Mutating a nanobody against a Helicobacter DinB-like protein

The surface this nanobody came to cover was a mostly helical patch on a DinB-like domain-containing protein from Helicobacter, where glutamates and other polar side chains sat among hydrophobic ones. Nobody measured binding here, so every structure and outcome below is a computed prediction.

Target sequence: MPRPTNKSDLLALSQKNYESLLALIEQIPLEQQSTPFEYNERDKALRDVLVHLYEWQILLLRFVRTNLERTSDFVPFLPAPYSFKTYPAMNREIWQKHQSTPLENAKAMLGKSHIECMELIETLPQKELFVKKHYKWCGNTSLGSYCVSATSSHYDWASKCIKKRVRSLKKV

Starting nanobody: QLQLVESGGGLVQAGGSLRLSCTASGSAHLMGWFRQGPGKEREFVAVILRSAGITYYVDSVKGRFTISRDNAKNTLYLQMNSLKSEDTAVYYCAARVGPSSPEFYWGKGTRVTVSS

Predicted structure:
């Protein structure tokens, strides 16, 4: 799917992909929604996929809210000690943190973070979202690129993970 | 400072309907409803964004409650259908103006009592 390049498309695609993800989960029988995936991957349950989306949205919200209040000493997107070279270790910690989080709680958590991300995007002007280097704390890219990665594109990734799960259930 | 005034609360029979209104003194990007039942913490009910019409509801009210807004009047609504005794609470209008402030502005609340 092409990444949105304007505010209106980002809002629309993010909402569509969020709703499609929830609809896809509903295709899985209730008794199987908590059953571990057969694959030997980090995200072994539907809960794991949802909390992963949630936590990256919380990172986005903190990143933007903190840095908009600053004129210097901006915080990086990934919390210390992580970087974009080491974020798989951060993802492992997120996964471990949520192993006792029930699926219904994960759905509720994601619902809240989703609407906060949509609010964030709606309240920022098009220029501030999509002009590259508009914010120093976004480096050589745009704030909108961070938003896309935490919402529309991340939901697309999540849907692909769950479709793989649905196919594996049908093979049994 | 944003001012929020709720109205429309009252006594209603279980299974009945009620419509709450909240008039804001200015525009807000996110508006919503929270409620506080007897002896309970304040809980989220529903929110709506200004321009995209994106909504989110707590699971216990999905299919029964509908949030909407009239941006020309700076007015927020909550249509409450199929009311249950568990819906008895003071209902608070809430709003956020900008992305850098996580805090809601709050109304004083309107009481809804659902009798069996």
């Amino acid at each position: 799917m092409p990444r949105p390049t304007n505010k209106s498309d980002l809002l629309a695609l993010s909402q569509k992909n969020y709703e499609s993800l929830l609809a896809l989960i509903e295709q899985i029988p209730l008794e199987q929604q908590s059953t571990p995936f057969e694959y030997n991957e980090r995200d072994k349950a539907l809960r794991d996929v949802l909390v992963h989306l949630y936590e990256w949205q919380i990172l986005l919200l903190r990143f933007v809210r903190t840095n908009l209040e600053r004129t210097s000493d901006f915080v990086p997107f990934l919390p210390a000690p992580y970087s974009f070279k080491t974020y798989p270790a951060m993802n492992r910690e997120i996964w471990q943190k949520h192993q006792s989080t029930p699926l219904e709680n994960a759905k509720a958590m994601l619902g809240k973070s989703h609407i906060e991300c949509m609010e964030l995007i709606e309240t920022l002007p098009q220029k501030e979202l999509f002009v590259k280097k508009h914010y120093k704390w976004c480096g050589n890219t745009s704030l909108g690129s961070y938003c896309v990665s935490a919402t529309s594109s991340h939901y697309d990734w999540a849907s692909k993970c769950i479709k793989k799960r649905v196919r594996s259930l049908k093979k049994v | 400072q944003l001012q929020l005034v709720e109205s429309g609360g009252g006594l209603v029979q279980a299974g009945g309907s009620l419509r709450l209104s909240c008039t804001a003194s200015g525009s807000a990007h996110l508006m919503g409803w929270f409620r506080q039942g007897p002896g309970k913490e304040r809980e989220f009910v529903a929110v709506i964004l200004r321009s995209a019409g994106i909504t989110y509801y707590v699971d216990s009210v999905k299919g029964r409650f509908t949030i909407s807004r009239d941006n020309a009047k700076n007015t927020l609504y909550l249509q409450m259908n199929s009311l249950k005794s568990e819906d008895t609470a003071v209902y608070y209008c809430a709003a956020r103006v900008g992305p850098s402030s996580p805090e809601f502005y709050w109304g004083k609340g309107t009481r809804v009592t659902v009798s069996s």

Each step mutated the baseline, meaning the best design up to that point. The first baseline was the starting nanobody, which could not be placed on the target with confidence.

Step 1, A52->L + I54->L + Y56->F + S100->D, was predicted to weaken binding. It made the CDR2 region more hydrophobic and put an acid in CDR3. Neither design had a reliable pose, so contacts could not explain the result, and the starting sequence stayed.

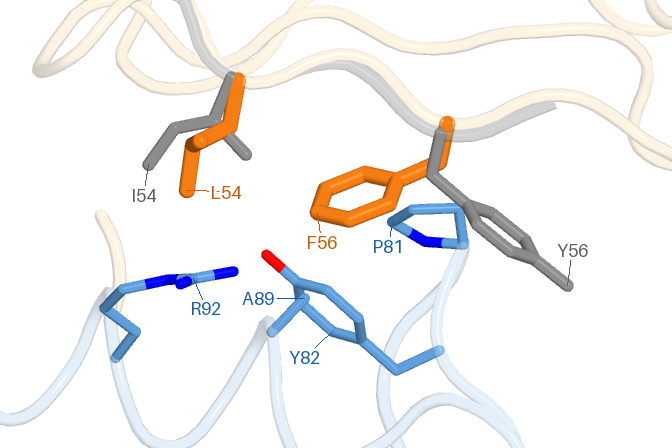
Y56->F and I54->L near target P81, Y82, A89 and R92, with the old binder laid onto the new pose, old side chains in gray, new ones in orange and target residues in blue. In every panel, a dashed line is a polar contact in that particular model; the discussion ignores those that don't recur across predictions.

Step 2, P99->I in CDR3, was predicted to strengthen binding and became the baseline. The nanobody now had a defined pose, with I99 against target T123 and L124. Isoleucine may have helped by offering more hydrophobic surface, by freeing the backbone from proline's ring, or both.

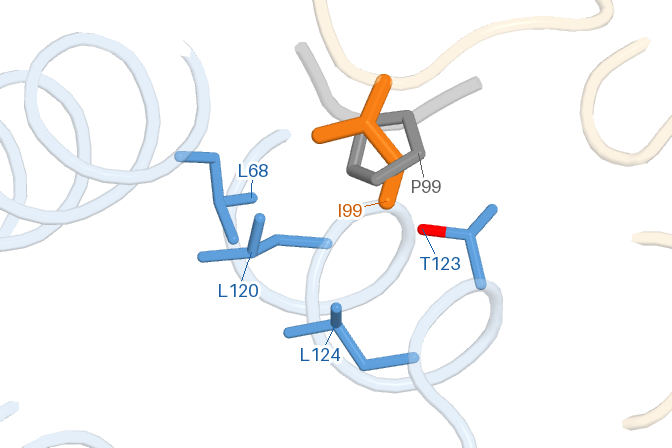
P99->I with target L68, L120, T123 and L124.

In step 3, H29->I + R50->K + S100->L + S101->T outperformed the baseline in silico by a wide margin, and all four were kept. Binder S100 had rested on target E69, whereas L100 met target L68 and T123, a plausible home for a hydrophobic side chain. Position 29, in CDR1, moved from target T123 to E122. K50 only grazed target E122, with which R50 had made a backbone hydrogen bond, and position 101 had no consistent partner either way. Binder I99 also shifted toward target R65 and E116. No single mutation could be given the credit.

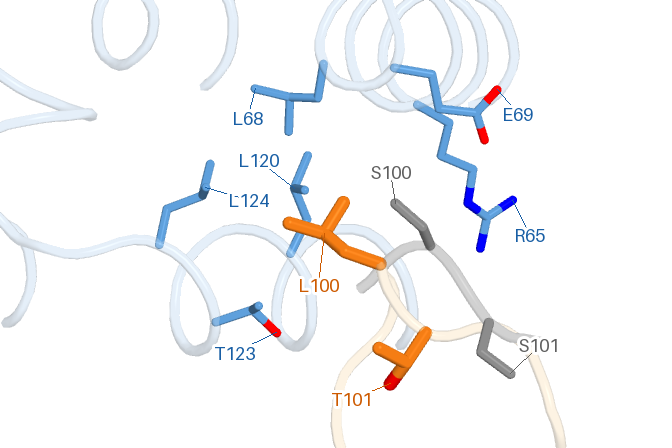
S100->L and S101->T with target R65, L68, E69 and T123.

Step 4, I54->Y, was predicted to diminish binding sharply and was dropped. Binder I54 had lain against target Q15, I115 and M118, and the larger tyrosine exchanged I115 for L11. Binder Y56 gained a hydrogen bond to target Q15, but distant L100 left target T123, suggesting that making room for the ring shifted the nanobody in this background.

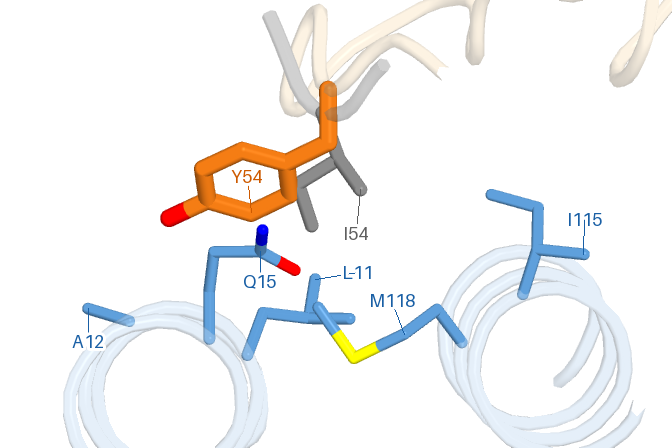
I54->Y with target L11, Q15, I115 and M118.

For step 5, I29->L, the predicted effect was strongly negative, so isoleucine stayed. Leucine kept the contact with target E122 and added E119 and T123, while binder L100 lost its hold on T123. Moving the branch point of the side chain may have disturbed CDR3, although the contacts hardly accounted for so large a drop.

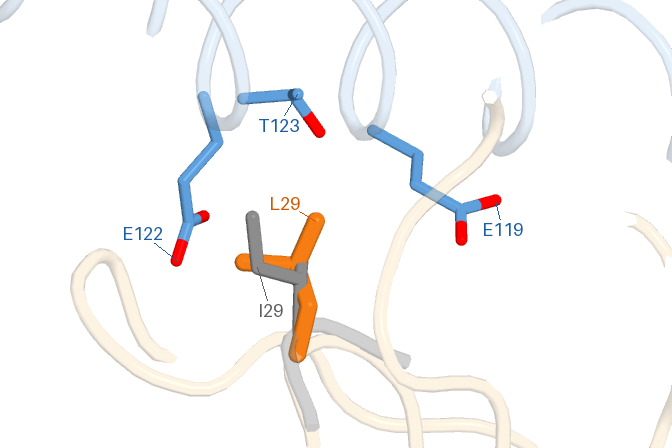
I29->L with target E119, E122 and T123.

Step 6, V47->L + I54->F + Y56->M + G98->P, was predicted to be highly deleterious and was discarded. Binder V47 and I54 had shared target I115, Y56 had leaned on target G111, and G98 had brushed target E119 and T123. The variant had no trustworthy placement, so the effect of extra bulk could not be separated from that of a stiffer CDR3.

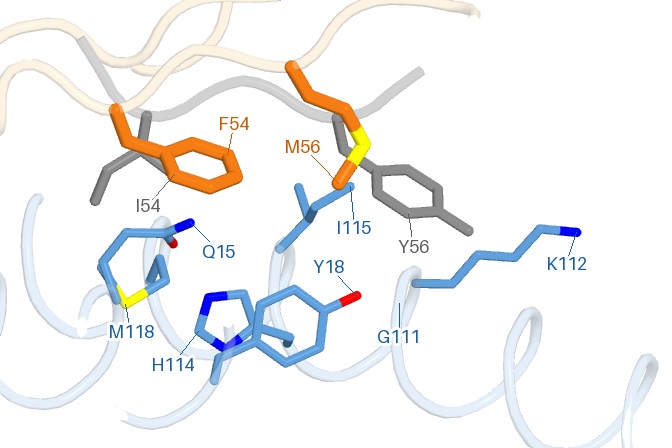
I54->F and Y56->M with target Q15, G111, I115 and M118.

Step 7, I29->R + L30->A + G98->S + E103->D, badly underperformed in silico and was not kept. Binder R29 hydrogen-bonded to target T123 in place of the old packing on E122, but A30 scarcely reached target E119, which L30 had covered. Neither S98 nor D103 held a lasting contact. The new polar bond apparently did not offset the other changes.

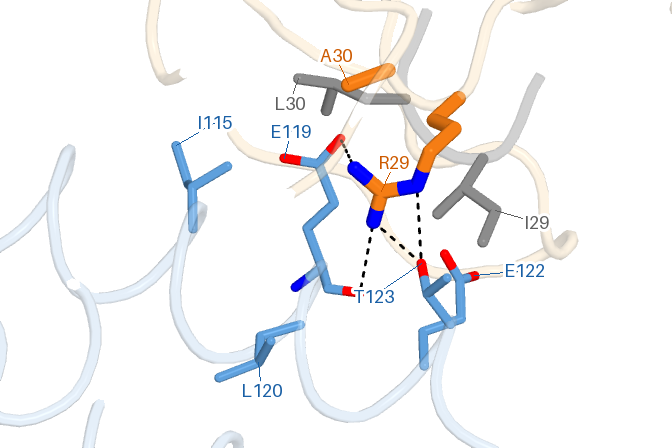
I29->R and L30->A with target E119, E122 and T123.

In step 8, L30->T + V47->S + S51->T + T55->V was predicted to weaken binding, leaving the baseline unchanged. Binder T30 added a hydrogen bond to target E119, T51 preserved the bonds to target E122, and position 55 stayed out of the interface. However, S47 nearly lost target I115, and binder L49 came away from target I115 and E119. Thinner hydrophobic cover on that helix was a possible cause.

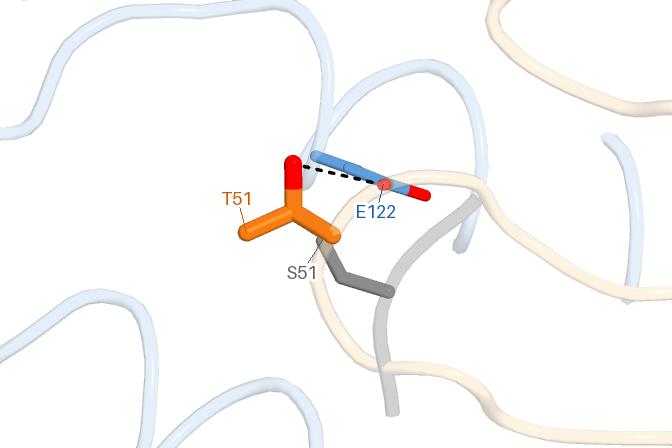
S51->T with target E122.

Step 9, I29->R + L30->R + G98->S + E103->D, was predicted to diminish binding greatly and was set aside. It differed from step 7 only at binder position 30, where arginine formed salt bridges with target E116 and E119. Matching those charges did not rescue the set, in which binder I54 again lost target Q15, and L49 lost target I115.

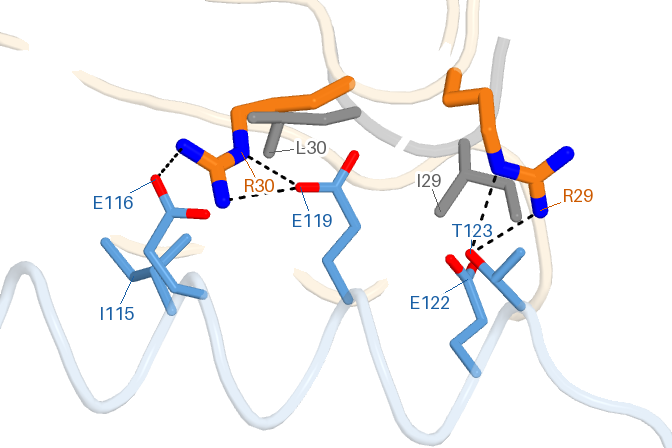
L30->R and I29->R with target E116, E119, E122 and T123.

Step 10, G98->T, was predicted to be beneficial and was carried forward. Where glycine had only skimmed target E119 and T123, threonine settled against T123, perhaps filling a small gap or steadying CDR3. At target E122, a backbone hydrogen bond from binder A52 appeared as one of the bonds from S51 was lost.

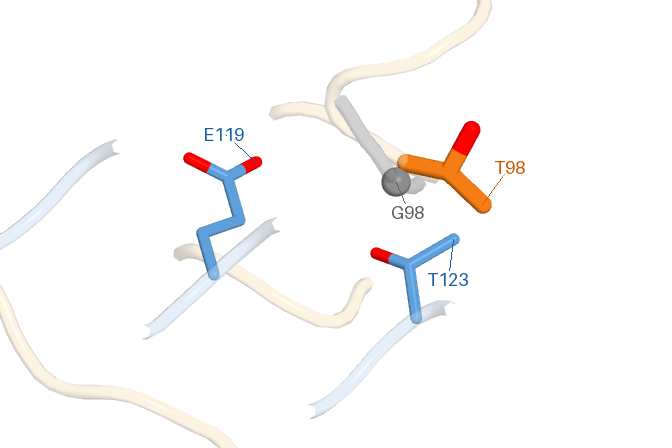
G98->T with target E119 and T123.

Step 11, L30->S + F104->L, had a large negative predicted effect and was rejected. Binder S30 stayed against target E119 and added a hydrogen bond to it, but neighboring I29 lost target E122 and T123, and L49 lost target I115. Binder position 104 had no stable contact with either side chain, though an indirect effect remained possible.

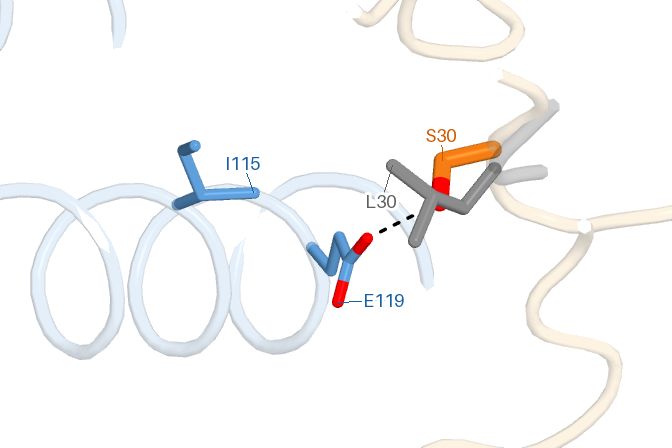
L30->S with target I115 and E119.

Step 12 applied I54->Y to the baseline containing T98, and it was predicted to weaken binding severely. Isoleucine's contacts with target Q15, I115 and M118 gave way to a pose too uncertain to interpret, and the baseline stood.

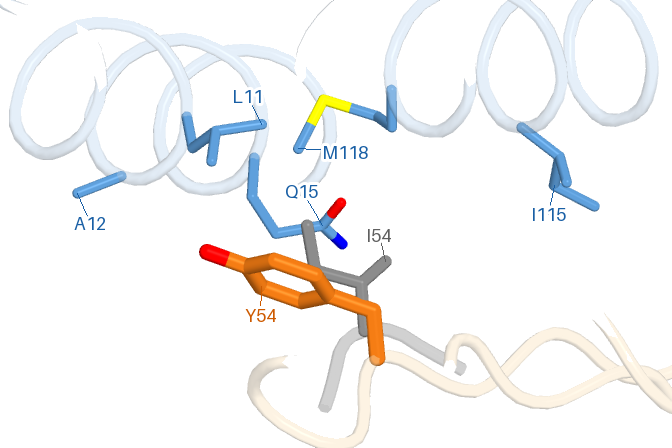
I54->Y beside target L11, A12, Q15, I115 and M118.

In step 13, S51->P + A52->G + Y56->H + I99->T underperformed heavily in silico and was dropped. Binder S51 and A52 had made backbone hydrogen bonds with target E122, Y56 had touched target G111, and I99 had nestled among target R65, E116, E119 and L120. No dependable pose remained. Proline's missing backbone NH and threonine's smaller, more polar side chain were both suspects, but neither was isolated.

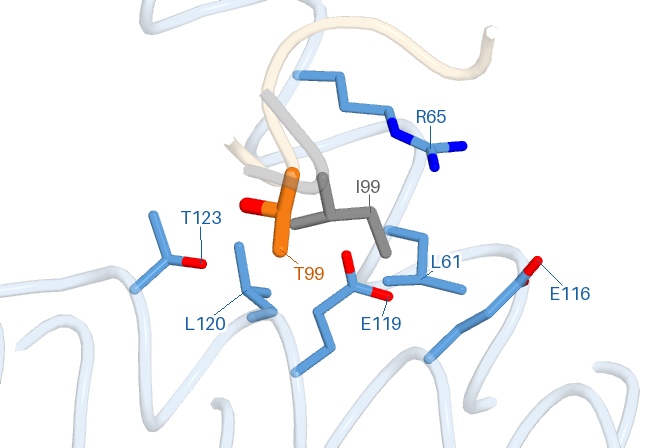
I99->T with target R65, E116, E119 and L120, the variant laid onto the earlier design's pose.

Step 14, L30->S alone, was predicted to be strongly deleterious and was not adopted, so serine could do harm without the change at position 104. It again hydrogen-bonded to target E119, while binder I29 lost target E122 and both L49 and I54 lost target I115. Leucine seemed to support the surrounding packing in this baseline.

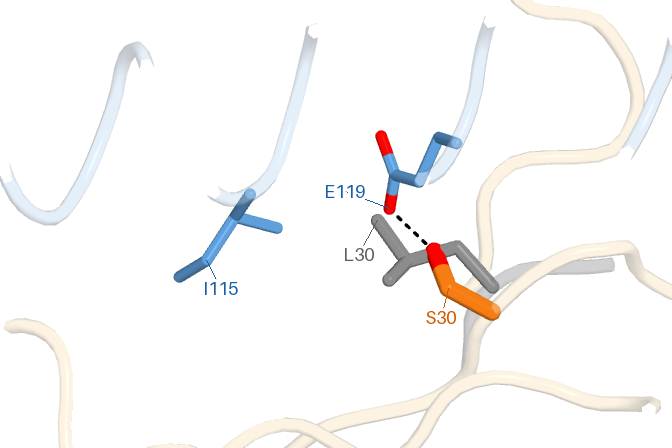
L30->S beside target I115 and E119.

Step 15, L30->S + I54->Y, was predicted to boost binding and became the baseline, although each mutation alone had fared much worse on the same parent. Binder S30 hydrogen-bonded to target E119, and Y54 kept target Q15 and M118 while giving up I115. Binder Y56 gained hydrogen bonds to target Q15 and H114, while I29 and L49 shed some packing. One reading is that the smaller residue at 30 let the nanobody settle into a position that suited tyrosine at 54. The contacts explained this only partly, since the bond from Y56 to target Q15 had also appeared in steps 4 and 8.

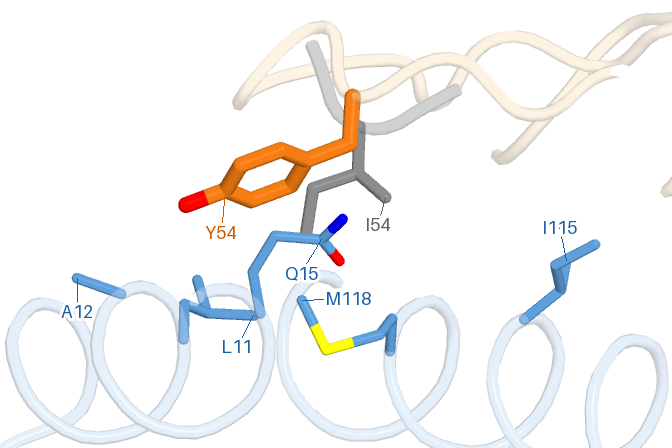
I54->Y among target L11, Q15, I115 and M118.

That design was the best overall and far outperformed the start in silico. It carried H29->I + L30->S + R50->K + I54->Y + G98->T + P99->I + S100->L + S101->T.

Final nanobody: QLQLVESGGGLVQAGGSLRLSCTASGSAISMGWFRQGPGKEREFVAVILKSAGYTYYVDSVKGRFTISRDNAKNTLYLQMNSLKSEDTAVYYCAARVTILTPEFYWGKGTRVTVSS

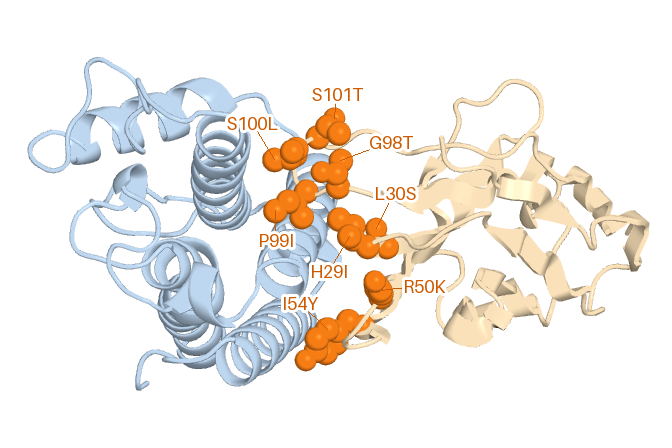
The whole final complex, with the target in pale blue, the binder in pale orange and side chains that differ from the start as orange spheres.

For this target, the predictions favored aliphatic side chains in CDR3, with binder I99 on target L120, T123 and L124, and L100 on target L68 and E69, alongside P102 on target R65. They preferred threonine to glycine at 98 and isoleucine to leucine at 29, though neither was among the final contacts. Hydrophobic V47 and L49 covered the target helix from I115 to E122, while binder residues 50 to 52 held target E122 through backbone hydrogen bonds. Target E119 took a hydrogen bond from binder S30 and a salt bridge from R96, and the aromatic Y54 and Y56 between them covered target Q15, H114, I115 and M118.

The predictions favored small, polar S30 and bulky Y54 only as a pair, so either one alone was a change to avoid. They also disfavored the sets that put proline at 51 or 98, arginine in CDR1, or polar residues at 47 or 99. Extra hydrogen bonds or salt bridges to the target's glutamates were not enough by themselves to improve predicted binding.